Interviewer: The target is a bacterial HTH cro/C1-type domain-containing protein: MNYGKAIKILRSAKNLEQQELAKKIGLDSSYISLIENGKRKPSPKTIEKISESLSIPKHLLLLLASDEKDLKNVPKNESATIGKQLLEILISSQNVGA

The starting antibody Fv, numbered sequentially along each chain, is: VH: QVQLQESGPGLVKPSETLSLTCTVSGGSISNNFYSWGWIRQPPGKGLEWIGSIFFFGTLVYNPSLKSRVTISVDTSKNQFSLKMNSMTAADTAVYYCARSDLVVDDEKDRLLLMGFGYWGQGTLVTVSS VL: QSALTQPPSVSGAPGQRVAISCTGSSAKIGRILFVHWYQQLPRTAPKLLIYGGSNRPSGVPDRFSGSQSGTSASLVITGLQPEDEADYFCQSLLATSFFWVFGTGTKVTVL

Modelled complex:
Amino acid sequence: MNYGKAIKILRSAKNLEQQELAKKIGLDSSYISLIENGKRKPSPKTIEKISESLSIPKHLLLLLASDEKDLKNVPKNESATIGKQLLEILISSQNVGA
Amino acid sequence: QVQLQESGPGLVKPSETLSLTCTVSGGSISNNFYSWGWIRQPPGKGLEWIGSIFFFGTLVYNPSLKSRVTISVDTSKNQFSLKMNSMTAADTAVYYCARSDLVVDDEKDRLLLMGFGYWGQGTLVTVSS
Amino acid sequence: QSALTQPPSVSGAPGQRVAISCTGSSAKIGRILFVHWYQQLPRTAPKLLIYGGSNRPSGVPDRFSGSQSGTSASLVITGLQPEDEADYFCQSLLATSFFWVFGTGTKVTVL
């Protein structure tokens, strides 16, 4: 599981700095940096706080953190739905028009 | 260093089905941050995207080709494949497989979908009677 | 049919600046997202030059630059070199459908 990379991707998709995410969940920005760099494993409670503060499904975060072993247990129709959710988040992160 | 290699027949008869395989080495096809595509180029003409496997197996096809195209993955062989039914002379082209990455621009803290950063060398498919 | 239009050809002498436009129709494409540029030398696979409007992959010379505004994007080559003679394609993602679209292509000739 690579939680750090998944959290960095999702935070970046929401256009949040590490400091802003840390403030939203009541933690230090240094703690967020340690998680994203892979130097600290987040607790299940921290994962829940992050997913809630980013307004994303917790299972999307867990799937982005997953490796090959974790993916073999996910039904294809469920993972394809989550892949579409990631594409939608990615497109909405773009500041277009205005 | 990741490498992609297309394989399959170079000659297909009209109305038959094209079957191509892209073999990936130097990286895993199951990586959550990669997407995989098929692109073709008729001789002397431009590039046409055929379809992609986006993150988590999300399949998206070019709407002009969707009715006759299937893209699939074989994770045990680290391969993905293209199947295209009802081939005609207009389908004669060089066929490429390619990889696109999801990346974060650290300076701007922005999530980007790269274009196709890694390509196979291409394989010519001729449709001839 | 491509929703991204490029000039069929541009030319310049060595050392000059050339620009290639990539223009989408608002009726067909809506918004231009993640504009990418590719260089294709004869009988080779395309090579990614610019991604996300203006980012250069490692190994791409800084004389290649990209920009994007509204429904159009531009690739600029400064200090034109003989080895820059190639075909150039833009690419974008359609926001509502997630379809990739390549531009019509531009042949760059070095005089």
């Amino acid at each position: 599981m690579n939680y750090g990379k998944a959290i960095k991707i999702l935070r970046s998709a929401k256009n949040l700095e590490q400091q802003e995410l840390a403030k939203k969940i009541g933690l230090d920005s240094s703690y967020i940096s340690l998680i994203e760099n892979g130097k600290r494993k987040p607790s299940p409670k921290t994962i829940e706080k992050i997913s809630e503060s980013l307004s994303i499904p917790k299972h999307l975060l867990l799937l982005l953190a997953s490796d090959e072993k974790d993916l073999k247990n996910v039904p294809k129709n469920e993972s394809a739905t989550i892949g579409k959710q990631l594409l939608e988040i990615l497109i909405s992160s773009q500041n277009v028009g205005a | 260093q990741v490498q992609l290699q297309e394989s399959g027949p170079g000659l297909v008869k009209p109305s038959e089905t094209l079957s191509l395989t892209c073999t990936v080495s130097g990286g895993s096809i199951s990586n959550n941050f990669y997407s995989w595509g098929w692109i073709r180029q008729p001789p002397g003409k431009g590039l046409e995207w055929i379809g992609s496997i986006f993150f988590f197996g999300t399949l998206v096809y070019n709407p002009s080709l969707k009715s006759r195209v299937t893209i699939s993955v074989d994770t045990s062989k680290n391969q993905f494949s293209l199947k295209m039914n009802s081939m005609t002379a207009a389908d004669t082209a060089v066929y490429y497989c390619a990889r696109s990455d999801l990346v974060v621009d650290d300076e701007k803290d922005r999530l980007l979908l790269m274009g196709f950063g890694y390509w196979g060398q291409g394989t010519l498919v001729t449709v001839s009677s | 049919q491509s929703a991204l239009t490029q000039p069929p050809s541009v030319s310049g002498a060595p050392g000059q600046r050339v620009a290639i436009s990539c223009t989408g129709s608002s009726a067909k494409i809506g918004r231009i997202l993640f504009v990418h540029w590719y260089q294709q030398l004869p009988r080779t696979a395309p090579k990614l030059l610019i991604y996300g409007g203006s980012n250069r992959p490692s190994g791409v010379p800084d004389r290649f630059s990209g920009s994007q505004s509204g429904t159009s994007a531009s690739l600029v080559i400064t200090g034109l070199q003989p080895e820059d003679e190639a075909d150039y394609f833009c690419q974008s993602l359609l926001a509502t459908s997630f379809f990739w679209v390549f531009g019509t292509g531009t042949k760059v000739t070095v005089l």

Designer: Every structure and outcome here is computed, not measured.

Interviewer: Is the VH L102Y + VL A95V variant worse at binding than the starting design?

Designer: Yes, it is predicted to be far worse, with no reliable pose. VH Leu102 lies against target Ile9 and Leu90, while VL Ala95 only grazes target Ile91. Tyrosine may be too bulky, but the edits aren't tested separately.

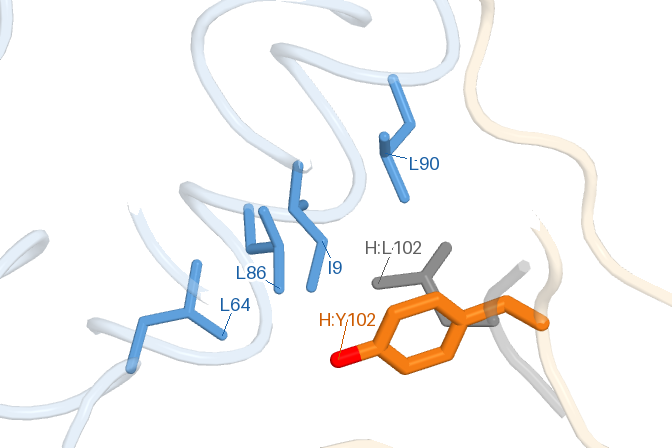
VH L102Y near target Ile9 and Leu90, with the old side chain gray, the new orange and target residues blue. Throughout, dashed lines are the polar contacts of just the one model drawn; only those that persist from model to model count as bonds in the text.

Interviewer: Would you expect VH F55S to bind less well?

Designer: Yes, weaker binding is expected. The phenylalanine covers target Leu86 and Leu87, whereas serine just brushes Gly83. A small polar side chain probably leaves those leucines poorly buried.

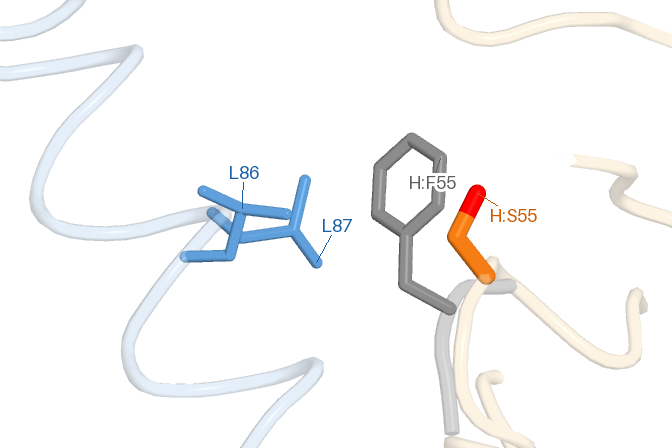
VH F55S beside target Leu86 and Leu87.

Interviewer: Is binding preserved with VH N32K?

Designer: Preserved and improved in the prediction, so this becomes the working design. Asparagine hydrogen-bonds to the target backbone at Leu63 and Ser66. Lysine keeps the Ser66 bond and adds packing against target Leu64 and Leu71, plausibly through its long hydrocarbon stem.

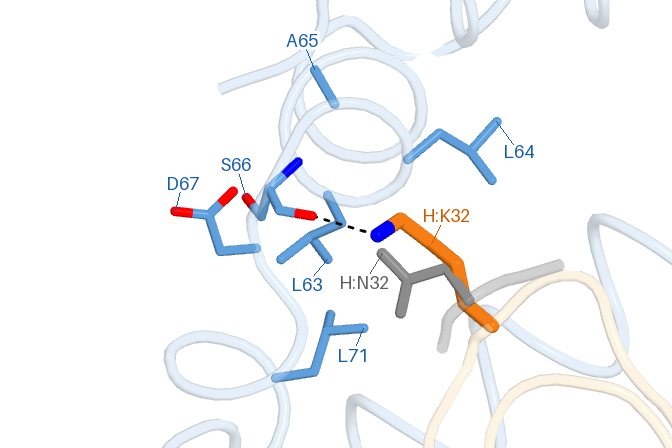
VH N32K with target Leu63, Leu64, Ser66 and Leu71.

Interviewer: Should VH F33M + D109E + R110L be avoided?

Designer: Yes, predicted binding drops sharply, leaving no trustworthy pose. VH Phe33 normally rests on target Lys5 and Ile9, VH Asp109 forms a salt bridge with target Arg11, and VH Arg110 makes little contact. Disturbed packing or charge pairing could be responsible.

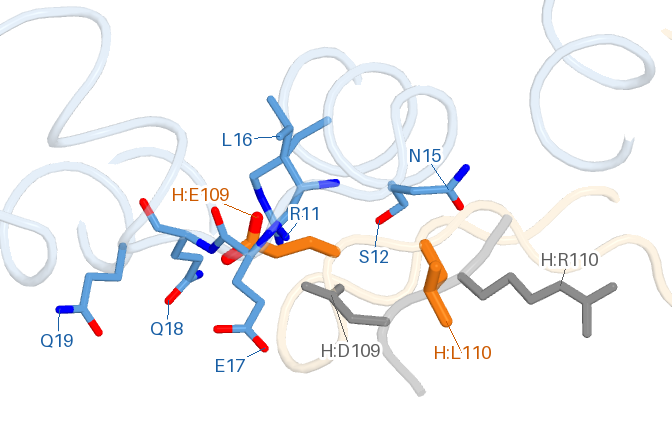
VH D109E + R110L, overlaid on the earlier pose, near target Arg11, Ser12 and Asn15.

Interviewer: Is VH S28H + VH L102Y + VL A95L worse than the working design?

Designer: Yes, far worse by prediction, and its placement is uncertain. It removes VH Ser28, which hydrogen-bonds to target Glu68, and again enlarges VH Leu102 and VL Ala95. Tyrosine is a repeat suspect, but both rounds also change VL position 95.

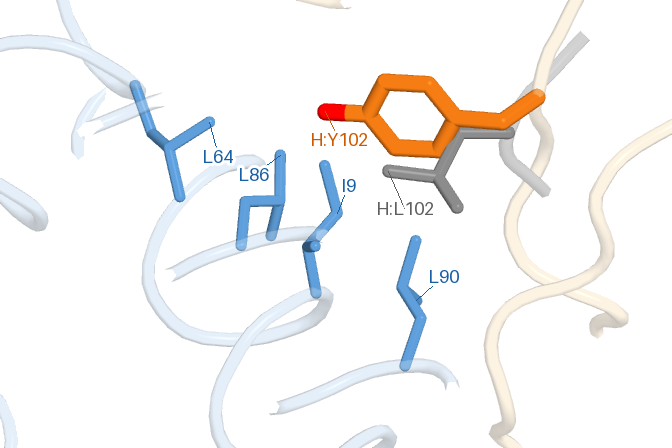
VH L102Y among target Ile9, Leu64, Leu86 and Leu90.

Interviewer: Would you anticipate weaker binding from VL F34P?

Designer: Yes, weaker binding is predicted. The phenylalanine spans target Leu90 and Gln94, while proline reaches only Gln94, giving up a hydrophobic contact.

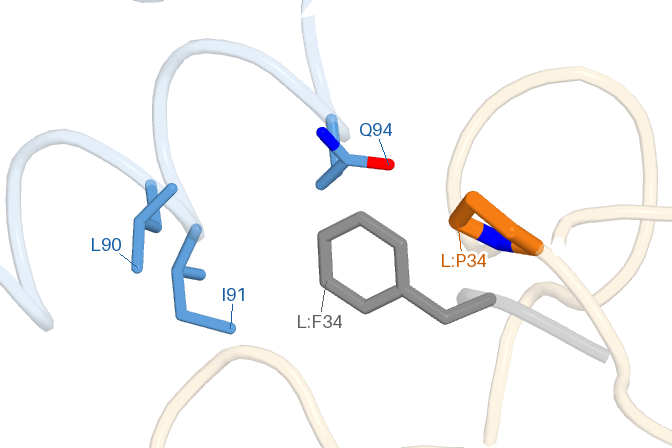
VL F34P near target Leu90 and Gln94.

Interviewer: Does binding hold up with VL L33D?

Designer: No, modelled binding is reduced. Leucine sits against target Ile91 and Gln94; aspartate only skims Gln94 and Asn95. A short, charged side chain is probably a poor partner for that isoleucine.

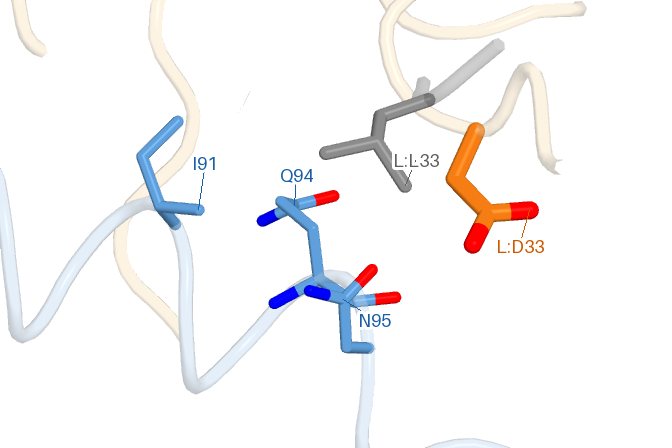
VL L33D beside target Ile91, Gln94 and Asn95.

Interviewer: Should VL W100T be avoided?

Designer: Not necessarily; it is predicted to be neutral, and isn't kept. Neither residue touches the target consistently, which may explain why such a large size change is tolerated.

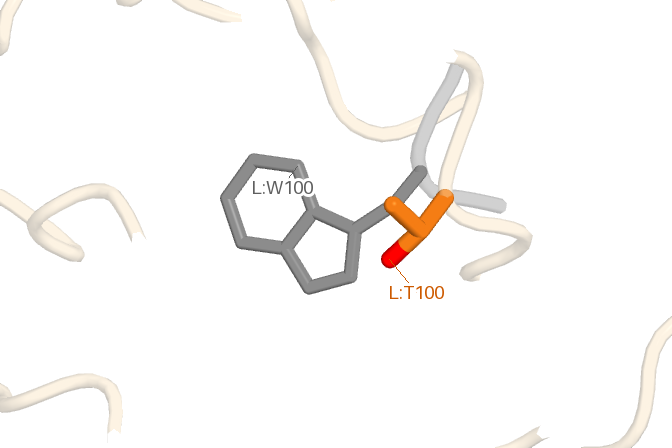
VL W100T, with no target residue close enough to draw.

Interviewer: Is VH T58V a worse binder?

Designer: No, it is computed to be about equivalent. Valine turns threonine's glancing contacts with target Ala80, Gly83 and Lys84 into closer packing, yet this brings no clear benefit, so threonine stays.

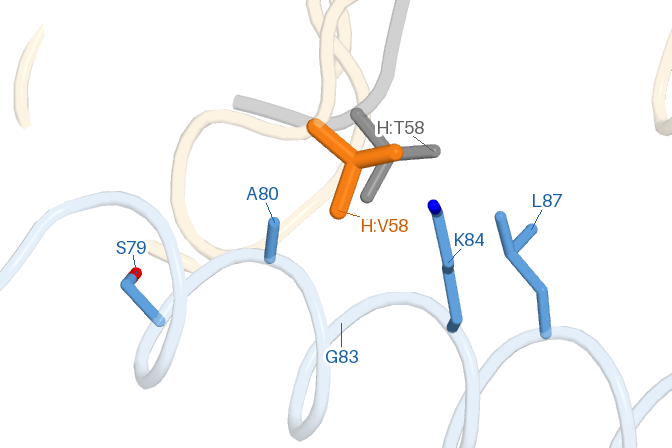
VH T58V against target Ala80, Gly83 and Lys84.

Interviewer: Would you expect VH F56L + VH V104P + VL F98Y to bind less well?

Designer: Yes, weaker binding is expected, and the pose shifts. VH Phe56 occupies a pocket including target Leu64, Leu71, Ile82 and Leu86; leucine there gains Leu63 but loses Leu64, Ser79 and Leu86. VH Pro104 gives up valine's hold on target Lys8, Ile9 and Ser12, and VL Tyr98 loses target Leu87. Any of these could contribute.

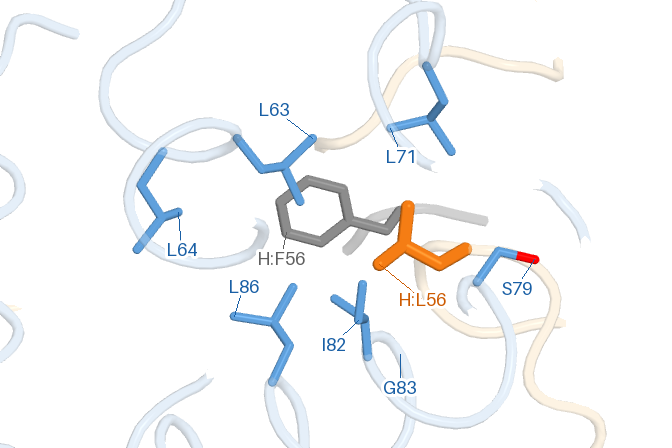
VH F56L among target Leu64, Leu71, Ile82 and Leu86.

Interviewer: Is binding preserved with VH D106T?

Designer: No, predicted binding is greatly reduced, with no dependable pose. The aspartate forms a salt bridge with target Lys8, which neutral threonine cannot do. As this edit stands alone, that pairing looks important.

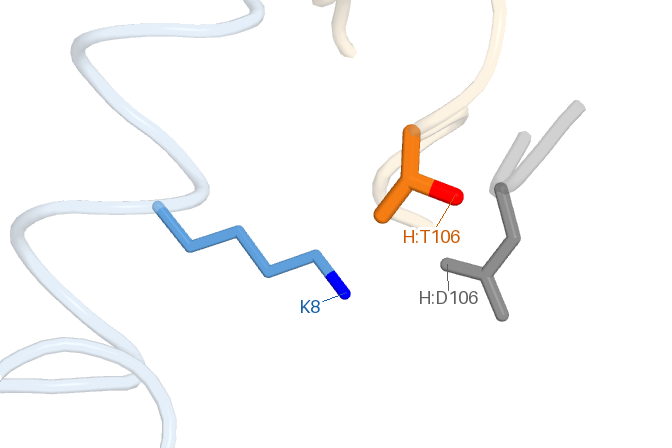
VH D106T, overlaid on the earlier pose, beside target Lys8.

Interviewer: Should we avoid VH S30N + F33D + F56M?

Designer: Yes, computed binding falls steeply and no convincing pose emerges. VH Ser30 only grazes target Glu68, but the other edits remove the rings against target Ile9 and in the Leu71 pocket. Losing that packing while introducing a charge is a plausible cause.

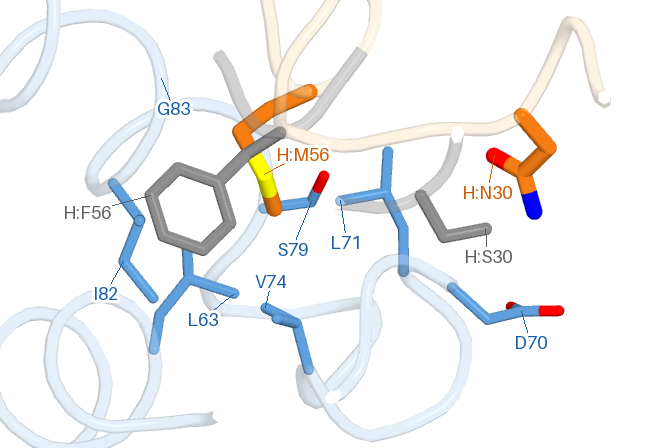
VH S30N + F56M near target Leu63, Asp70, Leu71 and Ile82.

Interviewer: Is VH F33Y + VH R110S + VL L93D worse than the working design?

Designer: Yes, it is predicted to be worse, though the edited sites don't show why. VH Tyr33 keeps target Lys5 and Ile9, VH Ser110 remains peripheral, and VL Asp93 contacts target Ile91 more fully. Placing a charge there may be costly, as may packing lost elsewhere, including VH Phe55 against target Leu87.

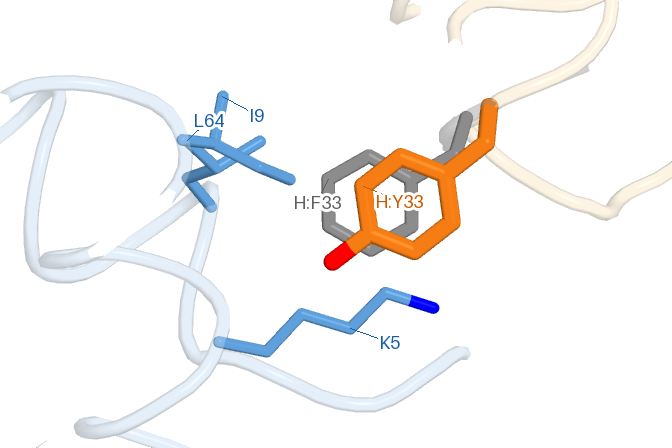
VH F33Y beside target Lys5, Ile9 and Leu64.

Interviewer: Would you anticipate weaker binding with VH F56Y?

Designer: Yes, that is the prediction. Tyrosine picks up target Leu63 and Val74 but loses Leu64, Leu86 and the backbone hydrogen bond to Ser79. Its hydroxyl probably makes the ring sit differently in this greasy pocket.

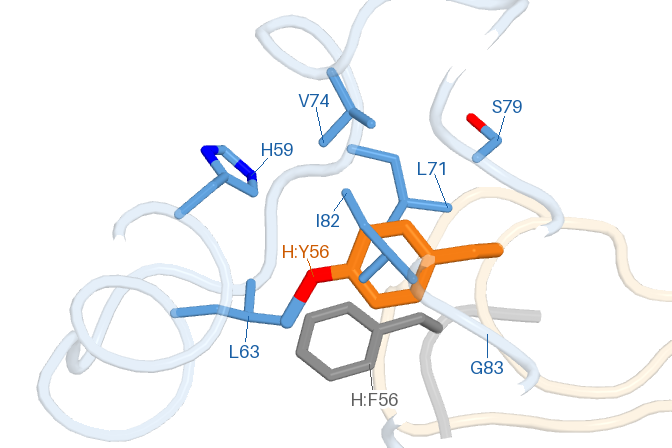
VH F56Y among target Leu63, Leu71, Val74 and Ser79.

Interviewer: Is binding maintained with VH L111I?

Designer: No, modelled binding is reduced. Isoleucine retains target Ile9, Ser12 and Leu90, but loses Ala13 and the backbone hydrogen bond to Gln94. Branching next to the backbone may fit poorly here.

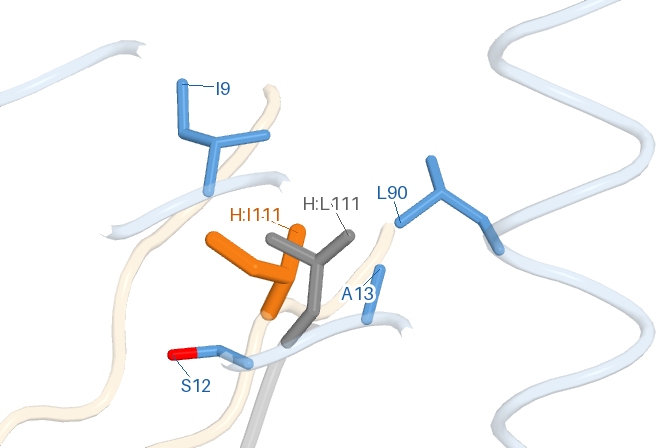
VH L111I with target Ile9, Ser12, Ala13 and Leu90.

Interviewer: Should VH F54Y + VH L111A + VL F34P be avoided?

Designer: No, it boosts predicted binding and becomes the working design. VH Tyr54 keeps the contact with target Leu87. VH Ala111 loses target Leu90 but holds Ile9 and Ala13, and its backbone bonds to Ser12 instead of Gln94. VL Pro34 again loses target Leu90. Since that proline is unfavorable alone, the VH edits presumably offset or remove its cost, though neither can be credited individually.

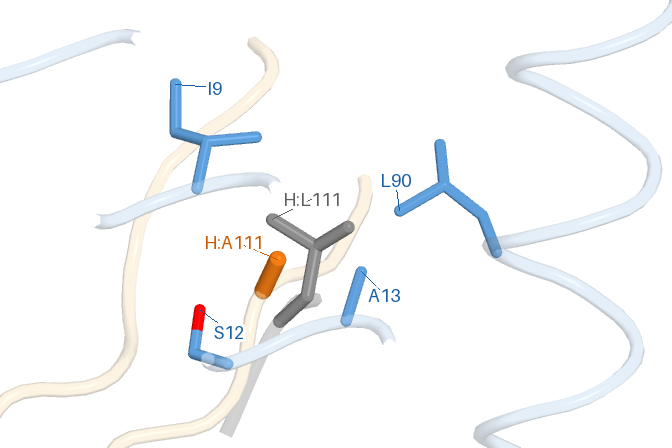
VH L111A near target Ile9, Ser12, Ala13 and Leu90.

Interviewer: Is VH K32N + VL F98K worse than that working design?

Designer: No, it is predicted to be better, and both edits are kept. The restored VH Asn32 hydrogen-bonds to the target backbone at Leu63, Leu64 and Ser66. VL Lys98 gives up target Lys84 and Leu87, keeps Ile91 and forms a salt bridge with Glu88. That bridge is a tempting explanation, as lysine beats asparagine at VH position 32 earlier, but the background has changed and neither edit is isolated here.

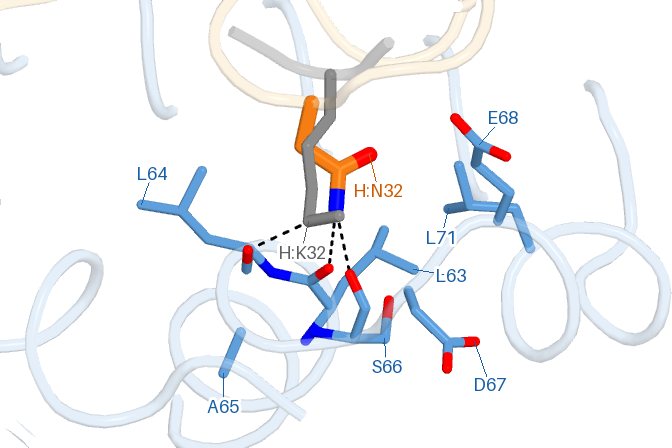
VH K32N alongside target Leu63, Leu64 and Ser66.

Interviewer: Would you expect VL I32L + L33G + P34L to bind less well?

Designer: No, comparable binding is expected, and the working design stays. VL Leu32 loses target Gly97 and VL Gly33 hardly reaches target Gln94, while VL Leu34 keeps that glutamine contact and adds a backbone hydrogen bond. These may balance. VL Leu33 has also already lost target Ile91, perhaps making it easier to replace.

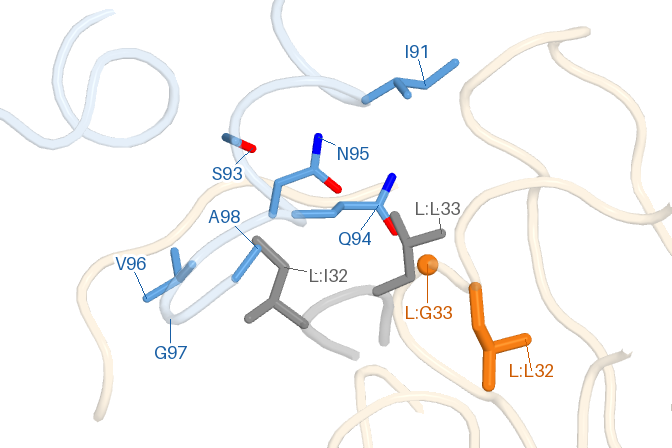
VL I32L + L33G near target Ile91, Gln94 and Gly97.

Interviewer: Which design is best overall?

Designer: The one from round seventeen, with a confidently modelled interface and far better predicted binding than the start. It carries VH F54Y + VH L111A + VL F34P + VL F98K: VH: QVQLQESGPGLVKPSETLSLTCTVSGGSISNNFYSWGWIRQPPGKGLEWIGSIYFFGTLVYNPSLKSRVTISVDTSKNQFSLKMNSMTAADTAVYYCARSDLVVDDEKDRALLMGFGYWGQGTLVTVSS VL: QSALTQPPSVSGAPGQRVAISCTGSSAKIGRILPVHWYQQLPRTAPKLLIYGGSNRPSGVPDRFSGSQSGTSASLVITGLQPEDEADYFCQSLLATSKFWVFGTGTKVTVL

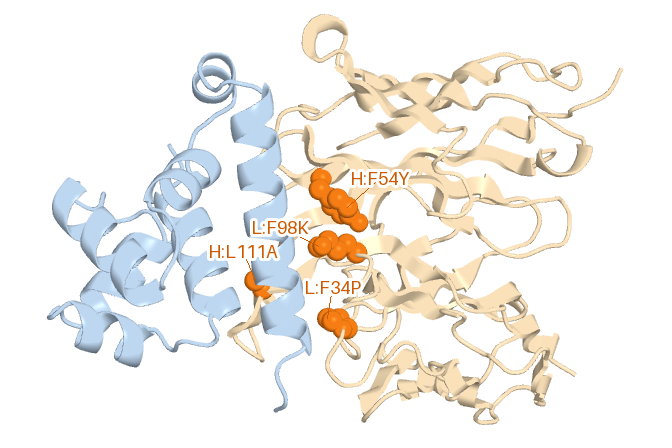
The final complex, with the target pale blue, the binder pale orange and side chains differing from the start as orange spheres.

Interviewer: What does this target want from a binder?

Designer: The predictions favor a hydrophobic core: VH Phe55 over target Leu86 and Leu87, VH Phe56 in the target's Leu71 pocket, and probably VH Phe33, Leu102 and Val104 around target Ile9. They also favor complementary charges, most clearly VH Asp106 with target Lys8, and more tentatively VH Asp109 with target Arg11 and VL Lys98 with target Glu88. VH position 32 suits a donor to the target backbone. In combination, tyrosine fits at VH position 54 and alanine at 111.

They disfavor serine at VH position 55, a ring hydroxyl at 56, losing the charge at 106, isoleucine at 111, and aspartate at VL position 33 beside target Ile91.